# Editing a minibinder against a GSKIP domain-containing protein

The target was a GSKIP domain-containing protein from Cyanobacteriota.

Target sequence: MLEVTTIKQTALNYLLSDLEVFPDHHHLFEVVGATCFDNNECMVNISIVGLVGKYWNVFVDSNTGEVLPGCEFNTDGQDLNEPHQYSHLPDYLNQLLDRLTAEEVIRQIRRR

Starting binder sequence: MPKHFMLMVLEIDEKTKKRRVVKTLKDGIPTFEEARAEAERAAERVFAENPGDEDPIIETAAGNTEVKISARLKRDGKPVVLSVVARRVK

The predicted pose of the binder on its target:
């Protein structure tokens, strides 16, 4: 098993690249925690400083360091129909969060 | 190091194989038997609350460290697997 610190950094680096976060803004993202399971997968929880209820889960193989498909954004659903603007974030990250939140809200809406 | 299980709902896009953690339902479940019971109860509720366009195909897989109950369904024409998973935390 790789060191937990390596697993966390691997997940963070993957997310920053996937979201195309500018290097000057990498410090805005933080690893909240990691849960490692007996099936050799670790779930790494990543958020942006100052956000509540918005995060990504990135799964990493604990033996190889390979990032598994998907780094999916999650929200608690309390943000339905409300645009979000965070004064400490650059505009492109606020726009990204608005788009991702809207997509997640649609997935949470039940249909017949 | 006490062993315990975490109960999660996962959603997998069958086309891309990308997975999403929909929700962590419970953590710190102390035994496999409790984890299985919790997963079965949660699956009934979760699948009832998330009907697809047609009847789902339900599959259960259990090992020593994991119980996975999955519904293969379609959502707006897209094939999706919705899984209730209890996994042992290392």
């Amino acid at each position: 098993m790789l060191e937990v610190t390596t697993i966390k950094q691997t997940a963070l680096n993957y997310l920053l690249s996937d979201l195309e976060v500018f290097p000057d803004h990498h410090h805005l993202f933080e690893v909240v925690g990691a849960t490692c399971f007996d099936n050799n997968e670790c779930m790494v929880n990543i958020s942006i400083v100052g956000l509540v209820g918005k995060y990504w889960n990135v799964f990493v193989d604990s033996n190889t360091g390979e990032v598994l498909p998907g780094c999916e954004f999650n929200t608690d659903g309390q943000d339905l129909n409300e645009p979000h603007q965070y004064s400490h974030l650059p505009d492109y990250l606020n726009q990204l969060l608005d788009r991702l939140t809207a997509e997640e809200v649609i997935r949470q809406i039940r249909r017949r | 190091m006490p062993k315990h299980f975490m109960l999660m709902v996962l959603e997998i896009d069958e086309k891309t194989k990308k997975r999403r953690v929909v929700k962590t339902l419970k953590d710190g479940i102390p035994t496999f038997e409790e984890a299985r019971a919790e997963a079965e109860r949660a699956a009934e509720r979760v699948f009832a609350e998330n009907p697809g366009d047609e009847d789902p195909i339900i599959e259960t897989a259990a090992g020593n460290t994991e119980v996975k109950i999955s519904a293969r369904l379609k959502r707006d024409g897209k094939p999706v697997v919705l899984s209730v998973v209890a996994r042992r935390v290392k």

All structures and binding effects described here were predicted by computer rather than measured in a laboratory.

## E11K and E49L

In the starting binder, neither E11 on strand 1 nor E49 in a loop touched the target steadily. With E11K and E49L, predicted affinity decreased, so the start remained the working design. The variant could not be placed reliably on the target, leaving no contacts to explain the loss.

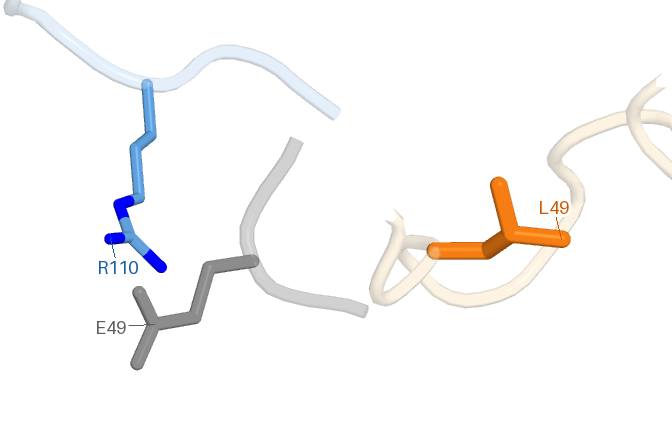
E49L near target R110, overlaid on the earlier pose, with the old side chain gray, the new one orange and the target blue. Here and below, any dashes link polar atoms that lie close in one sampled model; the text counts only contacts that most of the models share.

## V22H and R87L

Binder V22, on strand 2, grazed target N74, while R87, on strand 5, lay against target F37 and N39 and formed a salt bridge with E41. The variant was predicted to bind about as well and was not kept. H22 hydrogen-bonded to target R111, and L87 retained only F37. Either the salt bridge was dispensable or a gain offset its loss.

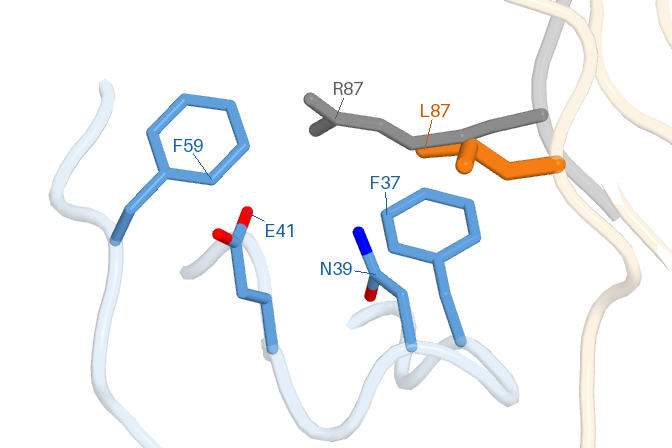
R87L beside target F37, N39, E41 and F59.

## P51D and K90N

Both edits fell in binder loops. P51 had no steady partner, whereas K90 touched target M1, C36 and F37. Predicted affinity hardly moved, and the working design stood. N90 kept the F37 contact and a backbone hydrogen bond with C36, which needs no particular side chain and may explain the tolerance.

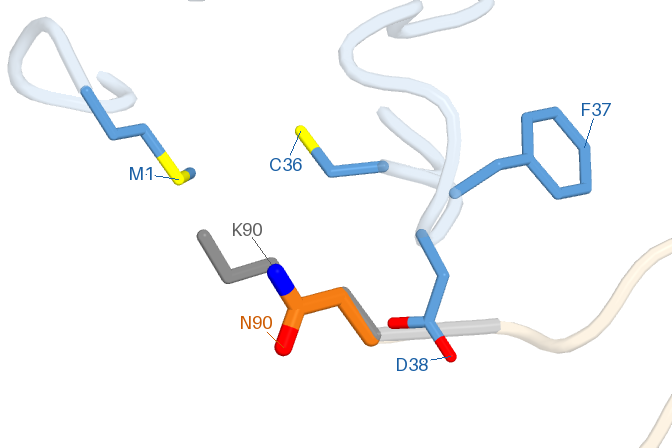
K90N with target M1, C36, F37 and D38.

## R20Q

On binder strand 2, R20 rested on target E72 and paired with E104, but also sat near the positive R107. With glutamine there, the modelled interface improved greatly, and this became the working design.

Q20 stayed against target E72 and hydrogen-bonded to E104, R107, R111 and the F73 backbone. Binder D76 also gained a salt bridge with target R110. A neutral amide both donates and accepts hydrogen bonds, so it probably suited this patch of mixed charges without the repulsion that arginine met.

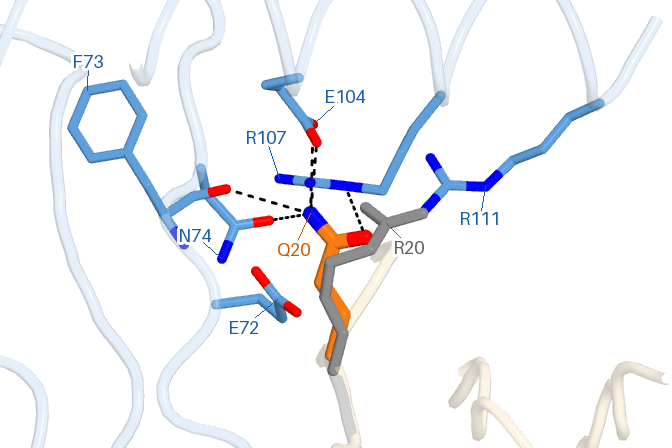
R20Q among target E72, F73, N74, E104, R107 and R111.

## Q20R and V22S

This variant returned the binder's hydrogen-bonding Q20 to arginine and replaced V22, now against target R111, with serine. It was predicted to bind worse and was dropped. S22 hydrogen-bonded to target N57, E72 and N74, but R20 only brushed E72, and binder V21 lost its packing. The new bonds apparently did not repay those losses.

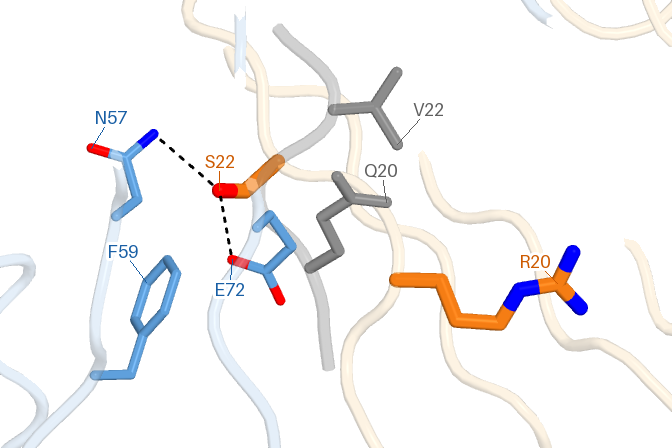
Q20R and V22S with target N57, F59 and E72, the old binder overlaid on the new pose.

## R19M and R87L

Binder R19, on strand 2, lay against target F59, and both it and R87 formed salt bridges with target E41. Replacing both was predicted to diminish binding sharply, and neither edit was kept. No dependable pose emerged. Since R87L had been tolerated in an earlier pair, suspicion fell on R19M, or on depriving E41 of both partners.

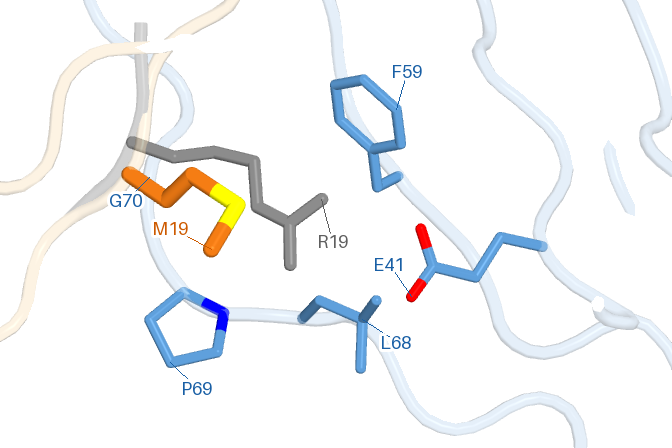
R19M overlaid on the earlier pose, near target E41, F59 and P69.

## Q20R and R87Y

Binder Q20 bonded to the patch around target E104, while R87 touched target F37, N39 and E41. With both edited, the modelled interface deteriorated, and the variant was set aside. Y87 kept only F37. R20 paired with E104 but sat close to target R107 and R111, again suggesting repulsion, though Y87 may have contributed.

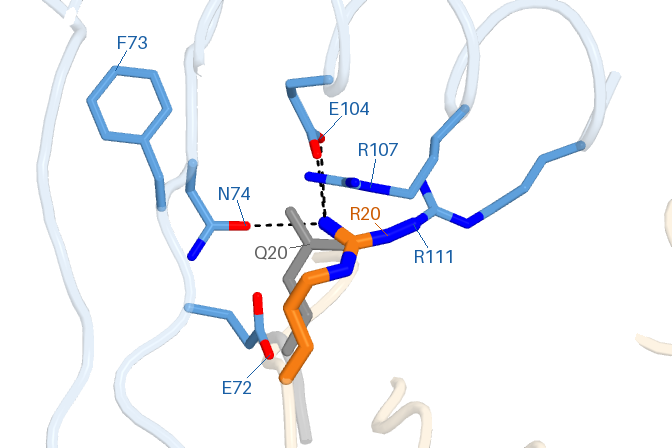
Q20R among target E72, N74, E104, R107 and R111.

## V21L and R87S

Binder V21, on strand 2, rested against target N57 and F59. It was lengthened to leucine, while R87, a partner of target E41, shrank to serine. Predicted affinity increased, and both edits entered the working design.

L21 reached target M43 and made a backbone hydrogen bond to N74. S87 still touched target F37, and binder K90 gained a salt bridge with target D38. Leucine's longer hydrophobic reach plausibly helped, but neither edit was tested alone.

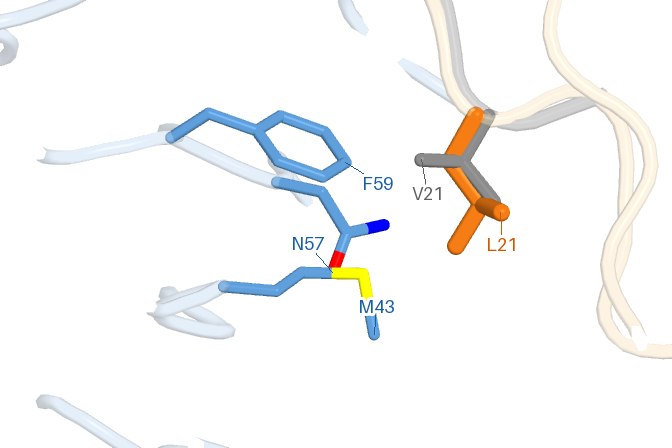
V21L beside target M43, N57 and F59.

## R19K and N64D

Binder R19 engaged target E41, F59 and the P69 backbone, while loop residue N64 had no steady contact. This pair of edits was predicted to diminish binding and was not kept. K19 preserved arginine's contacts, but binder Q20 lost its bond to target R107, and binder K3 its salt bridge with target D38. The shorter lysine may have subtly shifted the binder.

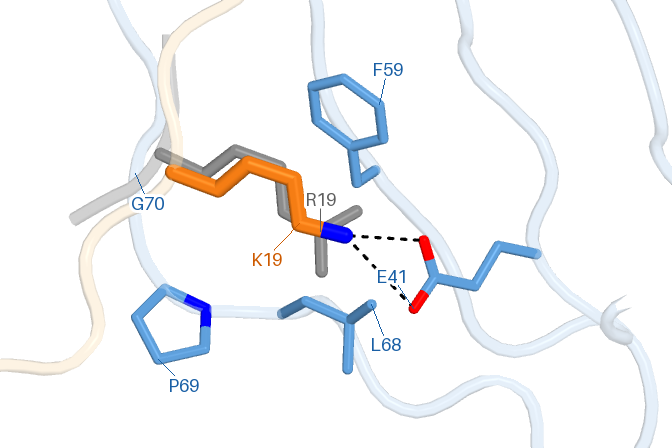
R19K with target E41, F59, L68, P69 and G70.

## R19K and F32H

The same edit opposite target E41 was paired with one at binder F32, a helix residue without a steady target contact. Predicted affinity again decreased, leaving the working design unchanged. K19 held the same partners and H32 found none, while Q20 again lost target R107. The repetition suggested that lysine's charge could not fully replace arginine's broad guanidinium group.

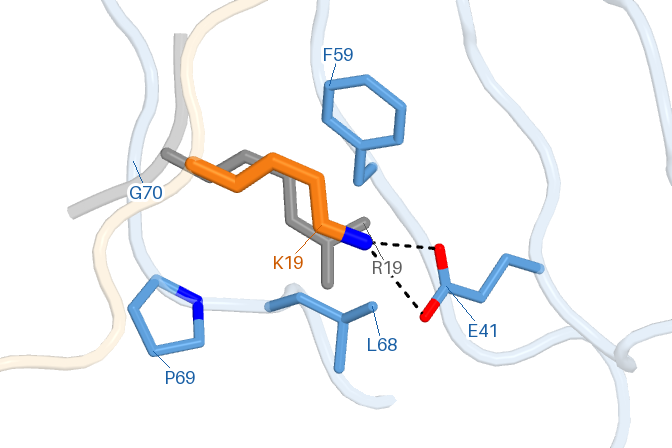
R19K near target E41, F59 and P69.

## R19F and K90S

Binder R19 and K90 formed salt bridges with target E41 and D38, respectively. With both charges removed, the variant was predicted to bind much worse and was discarded. Its placement was uncertain, but phenylalanine cannot form a salt bridge with E41, which offered one likely cause.

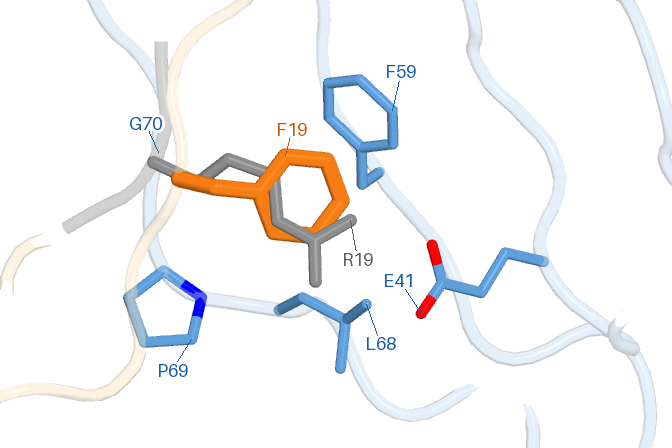
R19F overlaid on the earlier pose, beside target E41, F59 and P69.

## K17Q

On binder strand 2, K17 only skimmed target P69. Glutamine left predicted affinity essentially unchanged and was not adopted. Q17 made the same glancing contact, suggesting that this side chain contributed little.

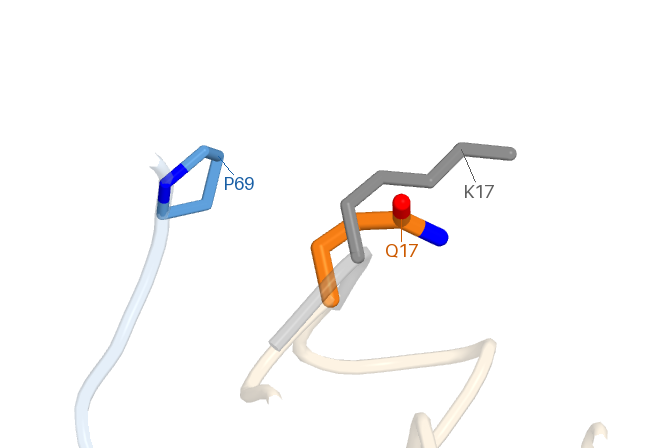
K17Q beside target P69.

## R19L

Here the only edit was to binder R19, the partner of target E41, F59 and P69. Predicted affinity decreased steeply, so arginine stayed. No reliable pose was found, but the loss could be assigned to this position. Together with the methionine and phenylalanine variants, it suggested that hydrophobic bulk near F59 could not substitute for pairing with E41.

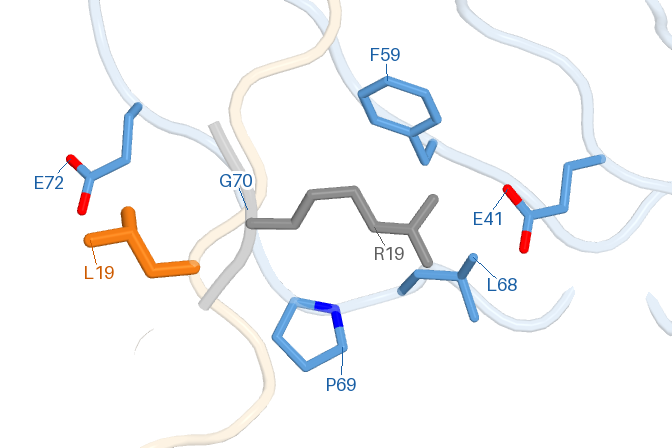
R19L overlaid on the earlier pose, with target E41, F59, P69 and E72.

## E11R and V22A

Binder E11 and V22 both touched target R111 in the working design, E11 through a salt bridge. The modelled interface deteriorated badly with these edits, and both were dropped. R11 put a positive charge beside R111, A22 contacted target N57 and F59 instead, and Q20 lost its bonds to target E104 and R107. Charge reversal was a likely culprit, although the smaller alanine may also have mattered.

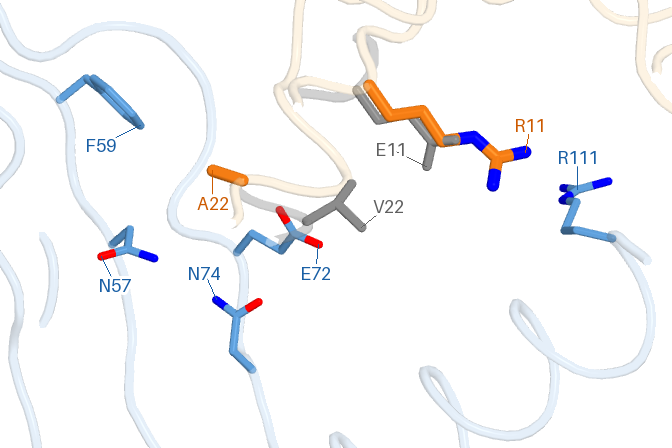
V22A and E11R with target N57, F59, E72, N74 and R111.

## L21A and V89M

Binder L21 nestled against target M43 and N57, and loop residue V89 against target T35 and F37. Shortening one and lengthening the other was predicted to diminish binding greatly, so the working design stood. The variant had no trustworthy pose. Lost packing at position 21 and crowding at 89 were both possible causes.

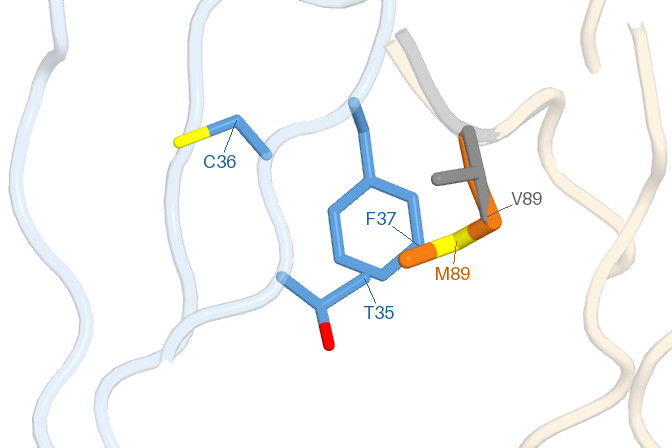
V89M overlaid on the earlier pose, near target T35, C36 and F37.

## E66A and R75K

On binder strand 4, E66 hydrogen-bonded to target N39, and R75 lay against target R111 despite their like charges. The variant was predicted to bind far worse and was rejected. A66 had no steady contact, K75 moved to target R110, and binder K3 and K90 lost their salt bridges with target D38. The hold on the target's D38–N39 loop may have loosened, though the edits' effects could not be separated.

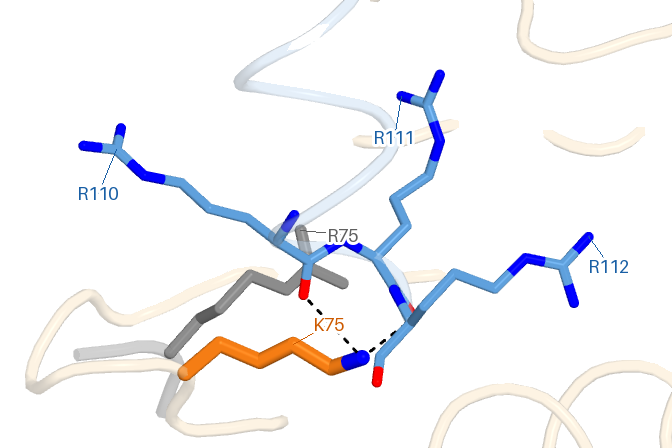
R75K with target R110, R111 and R112.

## M6F

Binder M6, on strand 1, sat against target F37. Phenylalanine caused a large decrease in predicted affinity, and methionine was retained. F6 touched both F37 and target M43, yet binder K3, Q20 and R75 lost interactions with target D38, R107 and R111, respectively. The rigid ring may have gained local contact at the expense of the wider fit.

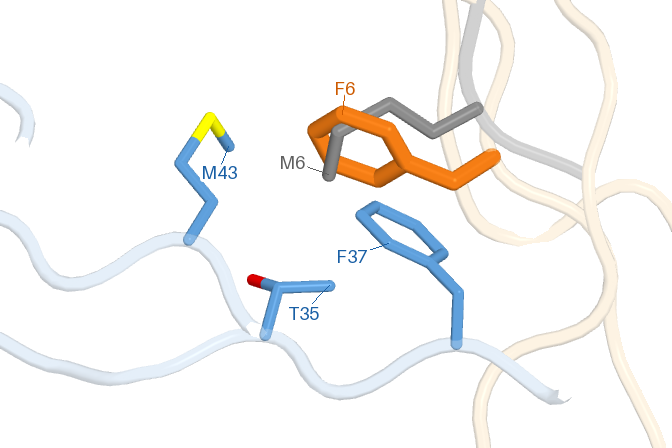
M6F beside target T35, F37 and M43.

## T24I and E49P

Binder T24, on strand 2, had no steady partner, and loop residue E49 now grazed target R111 and R112. These edits were predicted to boost binding and joined the working design.

I24 only brushed target M43 and P49 made no steady contact, so direct contacts explained little. Elsewhere, binder Q20 and N50 gained hydrogen bonds to target N74 and the R112 backbone, respectively, and binder R75 lost its like-charge encounter with target R111. Proline might have reshaped the loop, but its effect was not isolated.

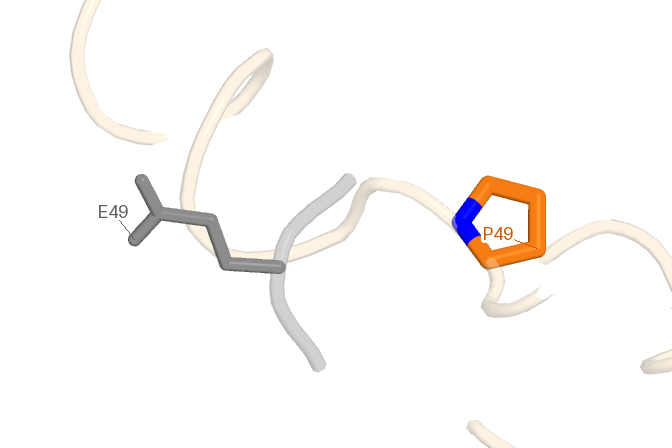
E49P, with the old binder overlaid on the new pose and no target residue near enough to draw.

## R19K and L21A

Binder R19 paired with target E41, while L21 covered target M43, N57 and F59. When both were edited, the modelled interface deteriorated severely, and the variant was dropped. K19 lacked the salt bridge, A21 lost leucine's contacts, and Q20 between them lost target E72 and F73. Strand 2 appeared to have slipped from its seat.

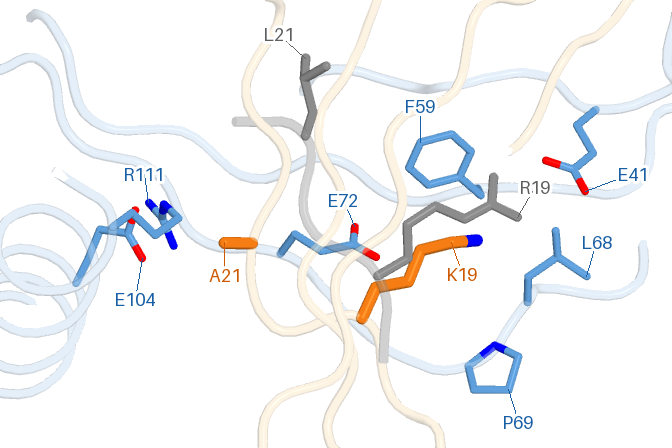
R19K and L21A with target E41, F59, P69, E72, E104 and R111.

## What the predictions favor

The best design carried R20Q, V21L, T24I, E49P and R87S, and was predicted to bind far better than the start.

Final binder sequence: MPKHFMLMVLEIDEKTKKRQLVKILKDGIPTFEEARAEAERAAERVFAPNPGDEDPIIETAAGNTEVKISARLKRDGKPVVLSVVASRVK

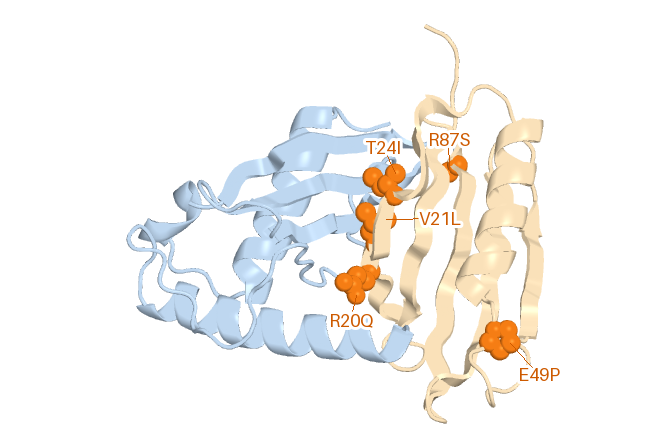
The final complex, with the target pale blue, the binder pale orange and side chains that differ from the start as orange spheres.

The predictions favor a binder anchored by strand 2. Position 19 wants arginine against target E41 and F59. Position 20 wants neutral, hydrogen-bonding glutamine among target E104, R107 and R111, the only gain traced to a single edit. Position 21 appears to want a leucine-sized hydrophobic side chain against target M43, N57 and F59.

Around that anchor, the best model has binder M6, M8 and V89 covering target F37, and the backbones of binder R88 and K90 bonding to target D38 and C36. Glutamates at binder positions 11 and 66 meet target R111 and N39. Binder positions 17 and 87 appear more forgiving.

The predictions disfavor hydrophobic residues or even lysine at binder position 19, arginine at 20 and phenylalanine at 6. Paired edits also argue, less directly, against positive charge at 11 and alanine at 21 or 66.